# Shaping a minibinder against ribosomal protein uL16

The starting design was a 71-residue minibinder that rested its first and third helices and nearby loops against the large ribosomal subunit protein uL16. All structures and outcomes described here were predicted by computer, and none was measured in a lab.

Target sequence: MLLQPKRTKFRKMHKGRNRGTKVNDNISFGQFALKAISRGRLKSCQIEAARRAISRAIKRQGKIWIRVFPDKPITKKPLEVRMGKGKGNVEYWVALIQPGKILYEINGVPKELAYNAFKLGASKLPVKTTLIGR

Starting design: DEEDRDYMKEIVRQIKRYRRFIRRRLAEDPGASDEEILRELRARFGKERSRYMPEDSYEGLLRRLIRQLRQ

In helix 1, binder M8 nestled among target S44, I47, E48, I66, F69 and P70, while binder V12, I15, K16 and R19 gathered around target W93. The binder loop carrying Y52, M53 and P54 lay along a target strand and the neighboring F29 and F69. From helix 3, binder R64 formed a salt bridge with target D71.

Each round applied mutations to the running best, and only an improvement was carried forward.

## Helix 1 and the surface around target W93

Round 1 changed I to M at position 11 and V to L at position 12, and predicted affinity fell. Binder M11 still touched target F69, and L12 reached target P70 as well as W93. However, binder M8 lost target F69 and binder I15 lost target W93, suggesting that the longer side chains displaced their neighbors.

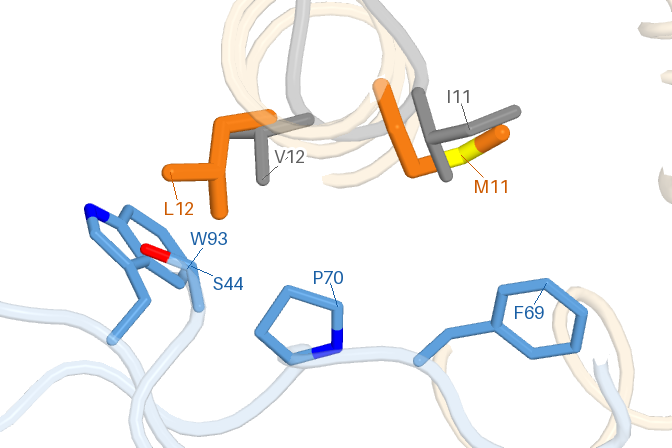
V to L at position 12 and I to M at position 11 beside target S44, F69, P70 and W93, with old side chains gray, new ones orange and target residues blue. The close-ups each come from a single predicted structure, whose polar contacts are dashed; the text counts only contacts that most of the models share.

Round 2 paired R to Q at position 5 with I to V at position 15, leaving predicted affinity about level. Binder Q5 lacked the arginine's backbone hydrogen bonds with target R51 and R52, and V15 kept target W93 but let go of D71. Binder D56 also left target F29, and binder Q68 lost its hydrogen bond to the target D71 backbone. These contacts appeared dispensable.

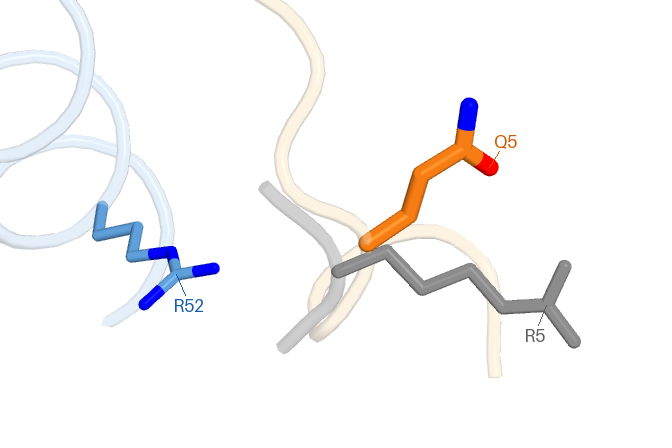
R to Q at position 5, with target R52.

## Target D71 and the edges of the site

In round 3, R to P at position 19 and R to L at position 64 gave a design expected to be a far weaker binder. It could not be placed reliably on the target. Binder R19 had leaned on target P73 and W93, and R64 had paired with target D71. Proline tends to disrupt helices and leucine cannot form a salt bridge, so either could have been responsible.

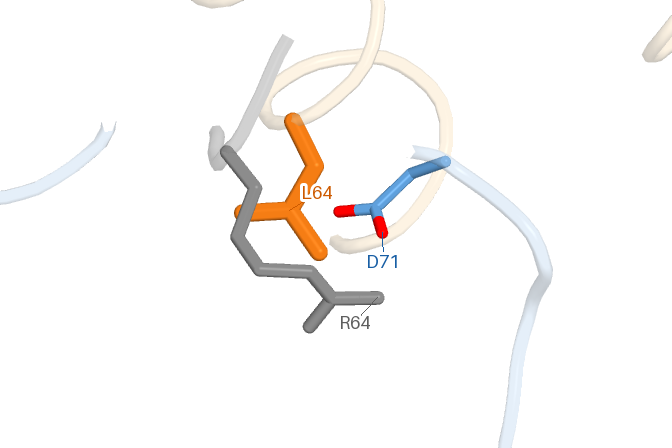
R to L at position 64, with target D71.

Round 4, M to L at position 53 plus Q to E at position 68, underperformed in silico. Binder L53 stayed against target F69, but E68 lost the hydrogen bond to the target D71 backbone. That bond had seemed expendable in round 2, so an acid near target D71, or leucine's branched shape, may have mattered more.

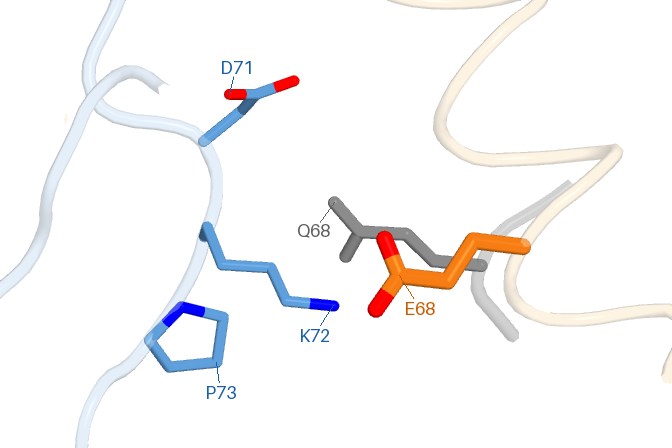
Q to E at position 68, with target D71, K72 and P73.

With D to Q at position 4 and Q to K at position 68, round 5 roughly matched the running best in silico. Binder position 4 lost its backbone hydrogen bond with target R52, and K68 traded the bond to target D71 for a spot near the like-charged target K72. Neither position seemed to need its original interaction.

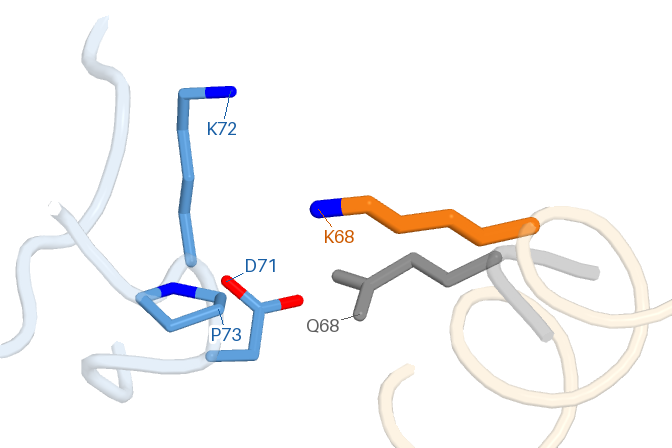
Q to K at position 68, with target D71, K72 and P73.

Round 6 introduced D to G at position 4 and K to M at position 16, and predicted affinity again held steady. Binder G4 gave up target R52 and found no lasting partner. M16 lay against target W93 as the lysine had, suggesting that this contact relied on a long carbon chain more than on charge.

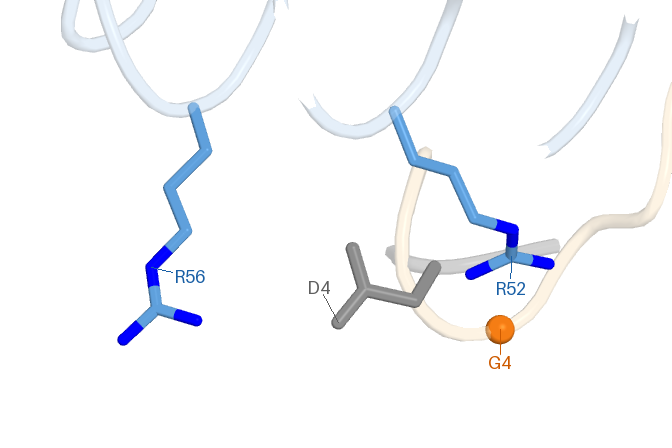
D to G at position 4, with target R52 and R56.

## Helix 3 and target F29

Round 7 combined D to A at position 56 with L to Y at position 65, and predicted affinity fell steeply. Binder A56 lost target F29, while Y65, like the leucine, only grazed target D71. Farther away, binder M8 lost target F69 and binder R19 lost target W93. Since the F29 contact had vanished harmlessly in round 2, a broader shift in the binder's seating seemed the likelier cause.

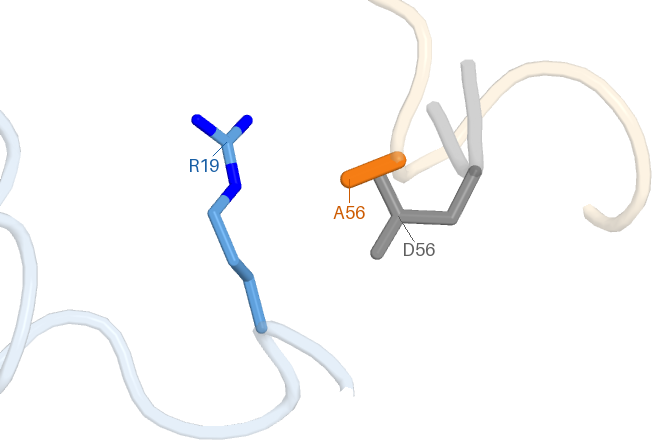
D to A at position 56, with target R19 and the old binder laid onto the new pose.

Round 8 brought Y to F at position 7 and D to F at position 56, with little change in predicted affinity. Binder F7 retained target E48 and R51 and added I66, while F56 spread from target F29 to S28 and R67. The contacts did not explain why this extra packing brought no gain.

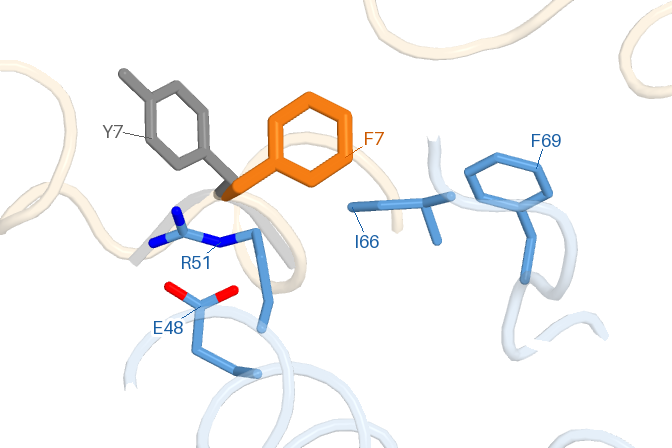
Y to F at position 7, with target E48, R51, I66 and F69.

Round 9, E to I at position 2 and S to L at position 57, outperformed the starting design in silico and became the running best. Binder position 2 had no stable target contact before or after. S57 had only skimmed the surface, whereas L57 settled against target F29, R67 and F69. Covering those aromatic rings with leucine probably drove the gain, despite losses that included the backbone hydrogen bond between binder Y52 and target I66.

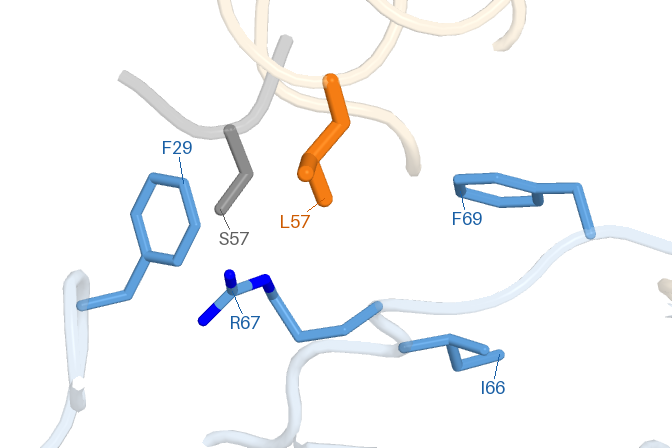
S to L at position 57, with target F29, I66, R67 and F69.

## The contact face of helix 1

Round 10 changed M to K at position 8 and L to W at position 61, and the result was expected to be a much weaker binder. No dependable binding arrangement emerged. Binder M8 had occupied a partly hydrophobic pocket including target I47, I66 and P70, where burying a charge would likely be costly. L61 had only brushed target F69 and D71, but tryptophan's bulk could also have interfered.

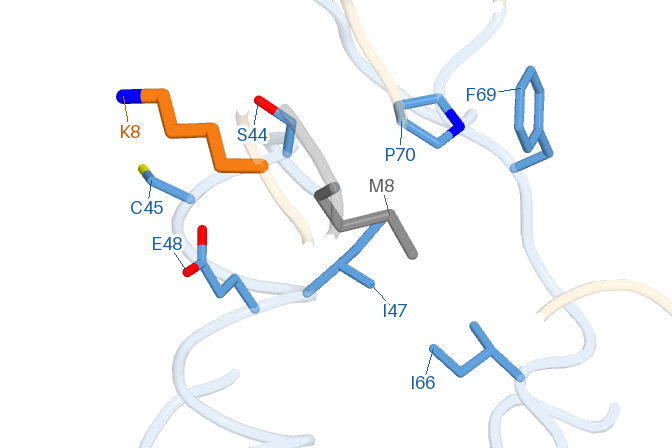
M to K at position 8, with target S44, C45, I47, E48, I66, F69 and P70.

After I to M at position 15 and R to Q at position 70 in round 11, predicted affinity fell. Binder M15 added target P70 to the isoleucine's D71 and W93, while binder position 70 stayed out of steady contact. The contacts offered no clear reason for the decline.

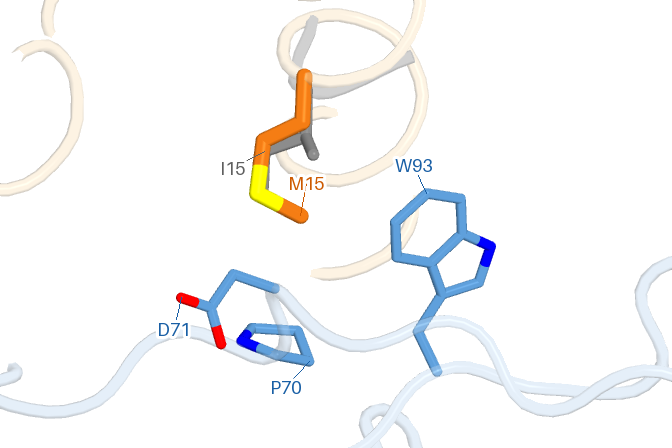
I to M at position 15, with target P70, D71 and W93.

Round 12 tried D to L at position 6 with V to R at position 12 and underperformed badly in silico. The binder's placement became uncertain. Replacing binder D6 removed an acid beside target E48, which should have eased repulsion. The likelier culprit was therefore the long, charged arginine where a compact valine had met target W93, though neither mutation was tested alone.

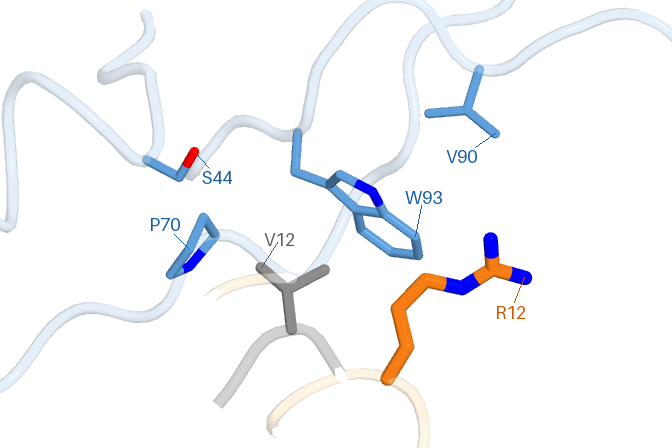
V to R at position 12, with target S44, P70, V90 and W93.

Round 13 made M to V at position 8 and L to S at position 57, and predicted affinity dropped sharply. Binder V8 still touched target S44 and E48 but no longer reached I47, I66 or P70, and the backbone hydrogen bonds from binder positions 7 and 8 to target E48 disappeared. S57 surrendered the leucine's packing on target F29, R67 and F69. Both shorter side chains probably left hydrophobic surface uncovered.

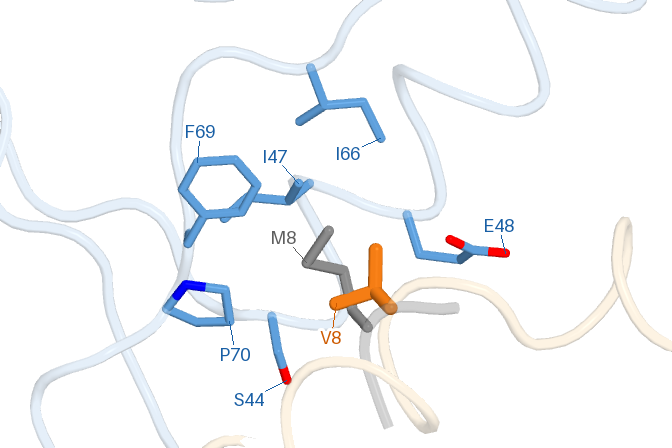
M to V at position 8, with target S44, I47, E48, I66, F69 and P70.

## The binder loop and the region around target F69

In round 14, M to Q at position 53 and D to E at position 56 produced a design expected to be a stronger binder, and both were carried forward. Binder Q53 kept target F69, added I66 and hydrogen-bonded to the target V68 backbone. Glutamine is about as long as methionine, and its amide plausibly suited this exposed backbone. E56 may also have helped by resting on target F29, which D56 had scarcely reached, and binder I11 gained target F69 and P70.

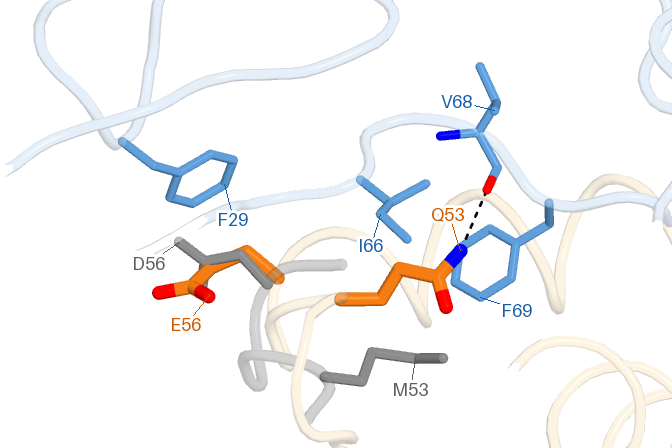
M to Q at position 53 and D to E at position 56, with target F29, I66, V68 and F69.

Round 15, I to L at position 15 and P to N at position 54, underperformed the running best in silico. Binder L15 lost target P70, N54 lost target W65, and binder I11 slipped off target F69 and P70. Proline may have braced the loop, and isoleucine's shape may have fitted better, but their effects could not be separated.

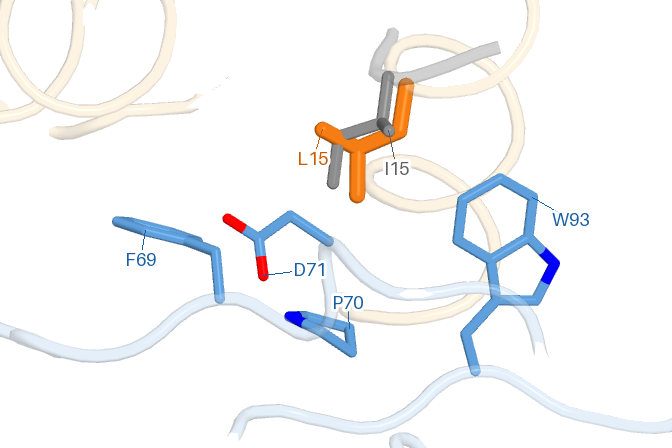
I to L at position 15, with target F69, P70, D71 and W93.

Round 16 changed I to V at position 11 and R to P at position 51, and predicted affinity rose, making this the running best. Binder V11 preserved the contacts with target F69 and P70. Binder R51 had hardly engaged target K63 and I64, whereas P51 made a backbone hydrogen bond with K63, and binder Q53 gained one to the target I66 backbone. Proline may have stiffened the loop in a useful shape, though the smaller valine could have contributed.

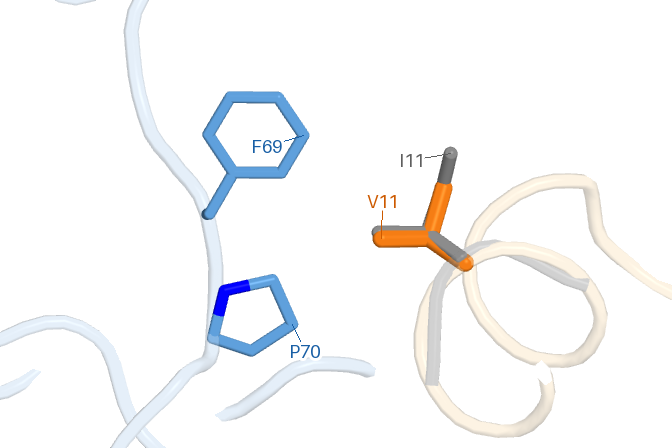
I to V at position 11, with target F69 and P70.

## The binder's N-terminal loop

Round 17 paired R to D at position 5 with D to E at position 6, and predicted affinity was essentially unchanged, so neither was kept. Binder position 5 remained only loosely associated with the target. E6 drew away from the like-charged target E48, but any relief may have been offset as binder Y7 lost target R51 and binder Q53 lost its hydrogen bond to target I66.

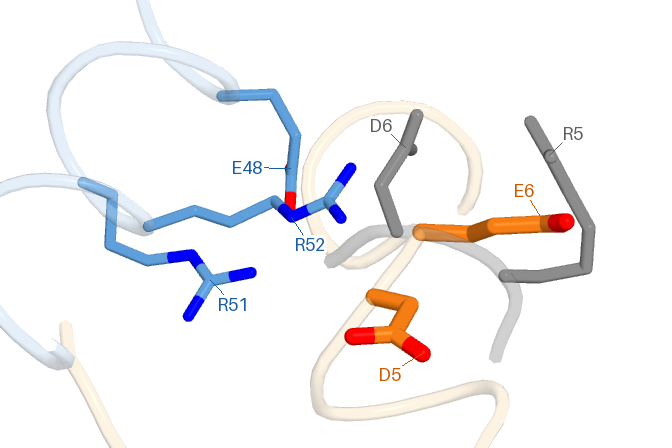
R to D at position 5 and D to E at position 6, with target E48, R51 and R52 and the old binder laid onto the new pose.

## The whole interface

The best design came from round 16 and was expected to be a far stronger binder than the start, with a confidently predicted interface. Its new residues were I2, V11, P51, Q53, E56 and L57.

Final design: DIEDRDYMKEVVRQIKRYRRFIRRRLAEDPGASDEEILRELRARFGKERSPYQPEELYEGLLRRLIRQLRQ

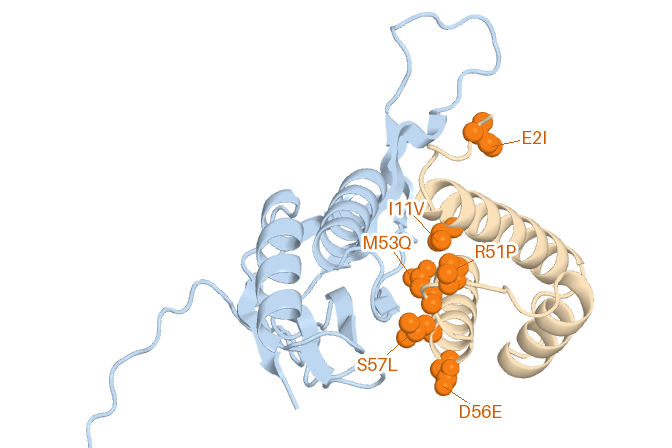
The final complex, with the target pale blue, the binder pale orange and side chains that differ from the start as orange spheres.

Mutations always came in pairs, so preferences at single positions remained inferences. In helix 1, the predictions favored a long, uncharged methionine at binder position 8, reaching target I47, I66 and P70. They also favored compact, beta-branched side chains such as valine at positions 11 and 12 and isoleucine or valine at 15, facing target F69, P70 and W93.

Along the target strand, the favored binder loop had prolines at positions 51 and 54 flanking Y52 and Q53, which combined packing with hydrogen bonds to the target backbone. In helix 3, the predictions favored leucine at position 57 against target F29 and F69, with binder R64 retained opposite target D71.

Binder positions 4 and 5 tolerated change. The predictions argued against positive charge at positions 8 and 12, short side chains at 8 and 57, and a proline at 19 combined with loss of the salt bridge at 64.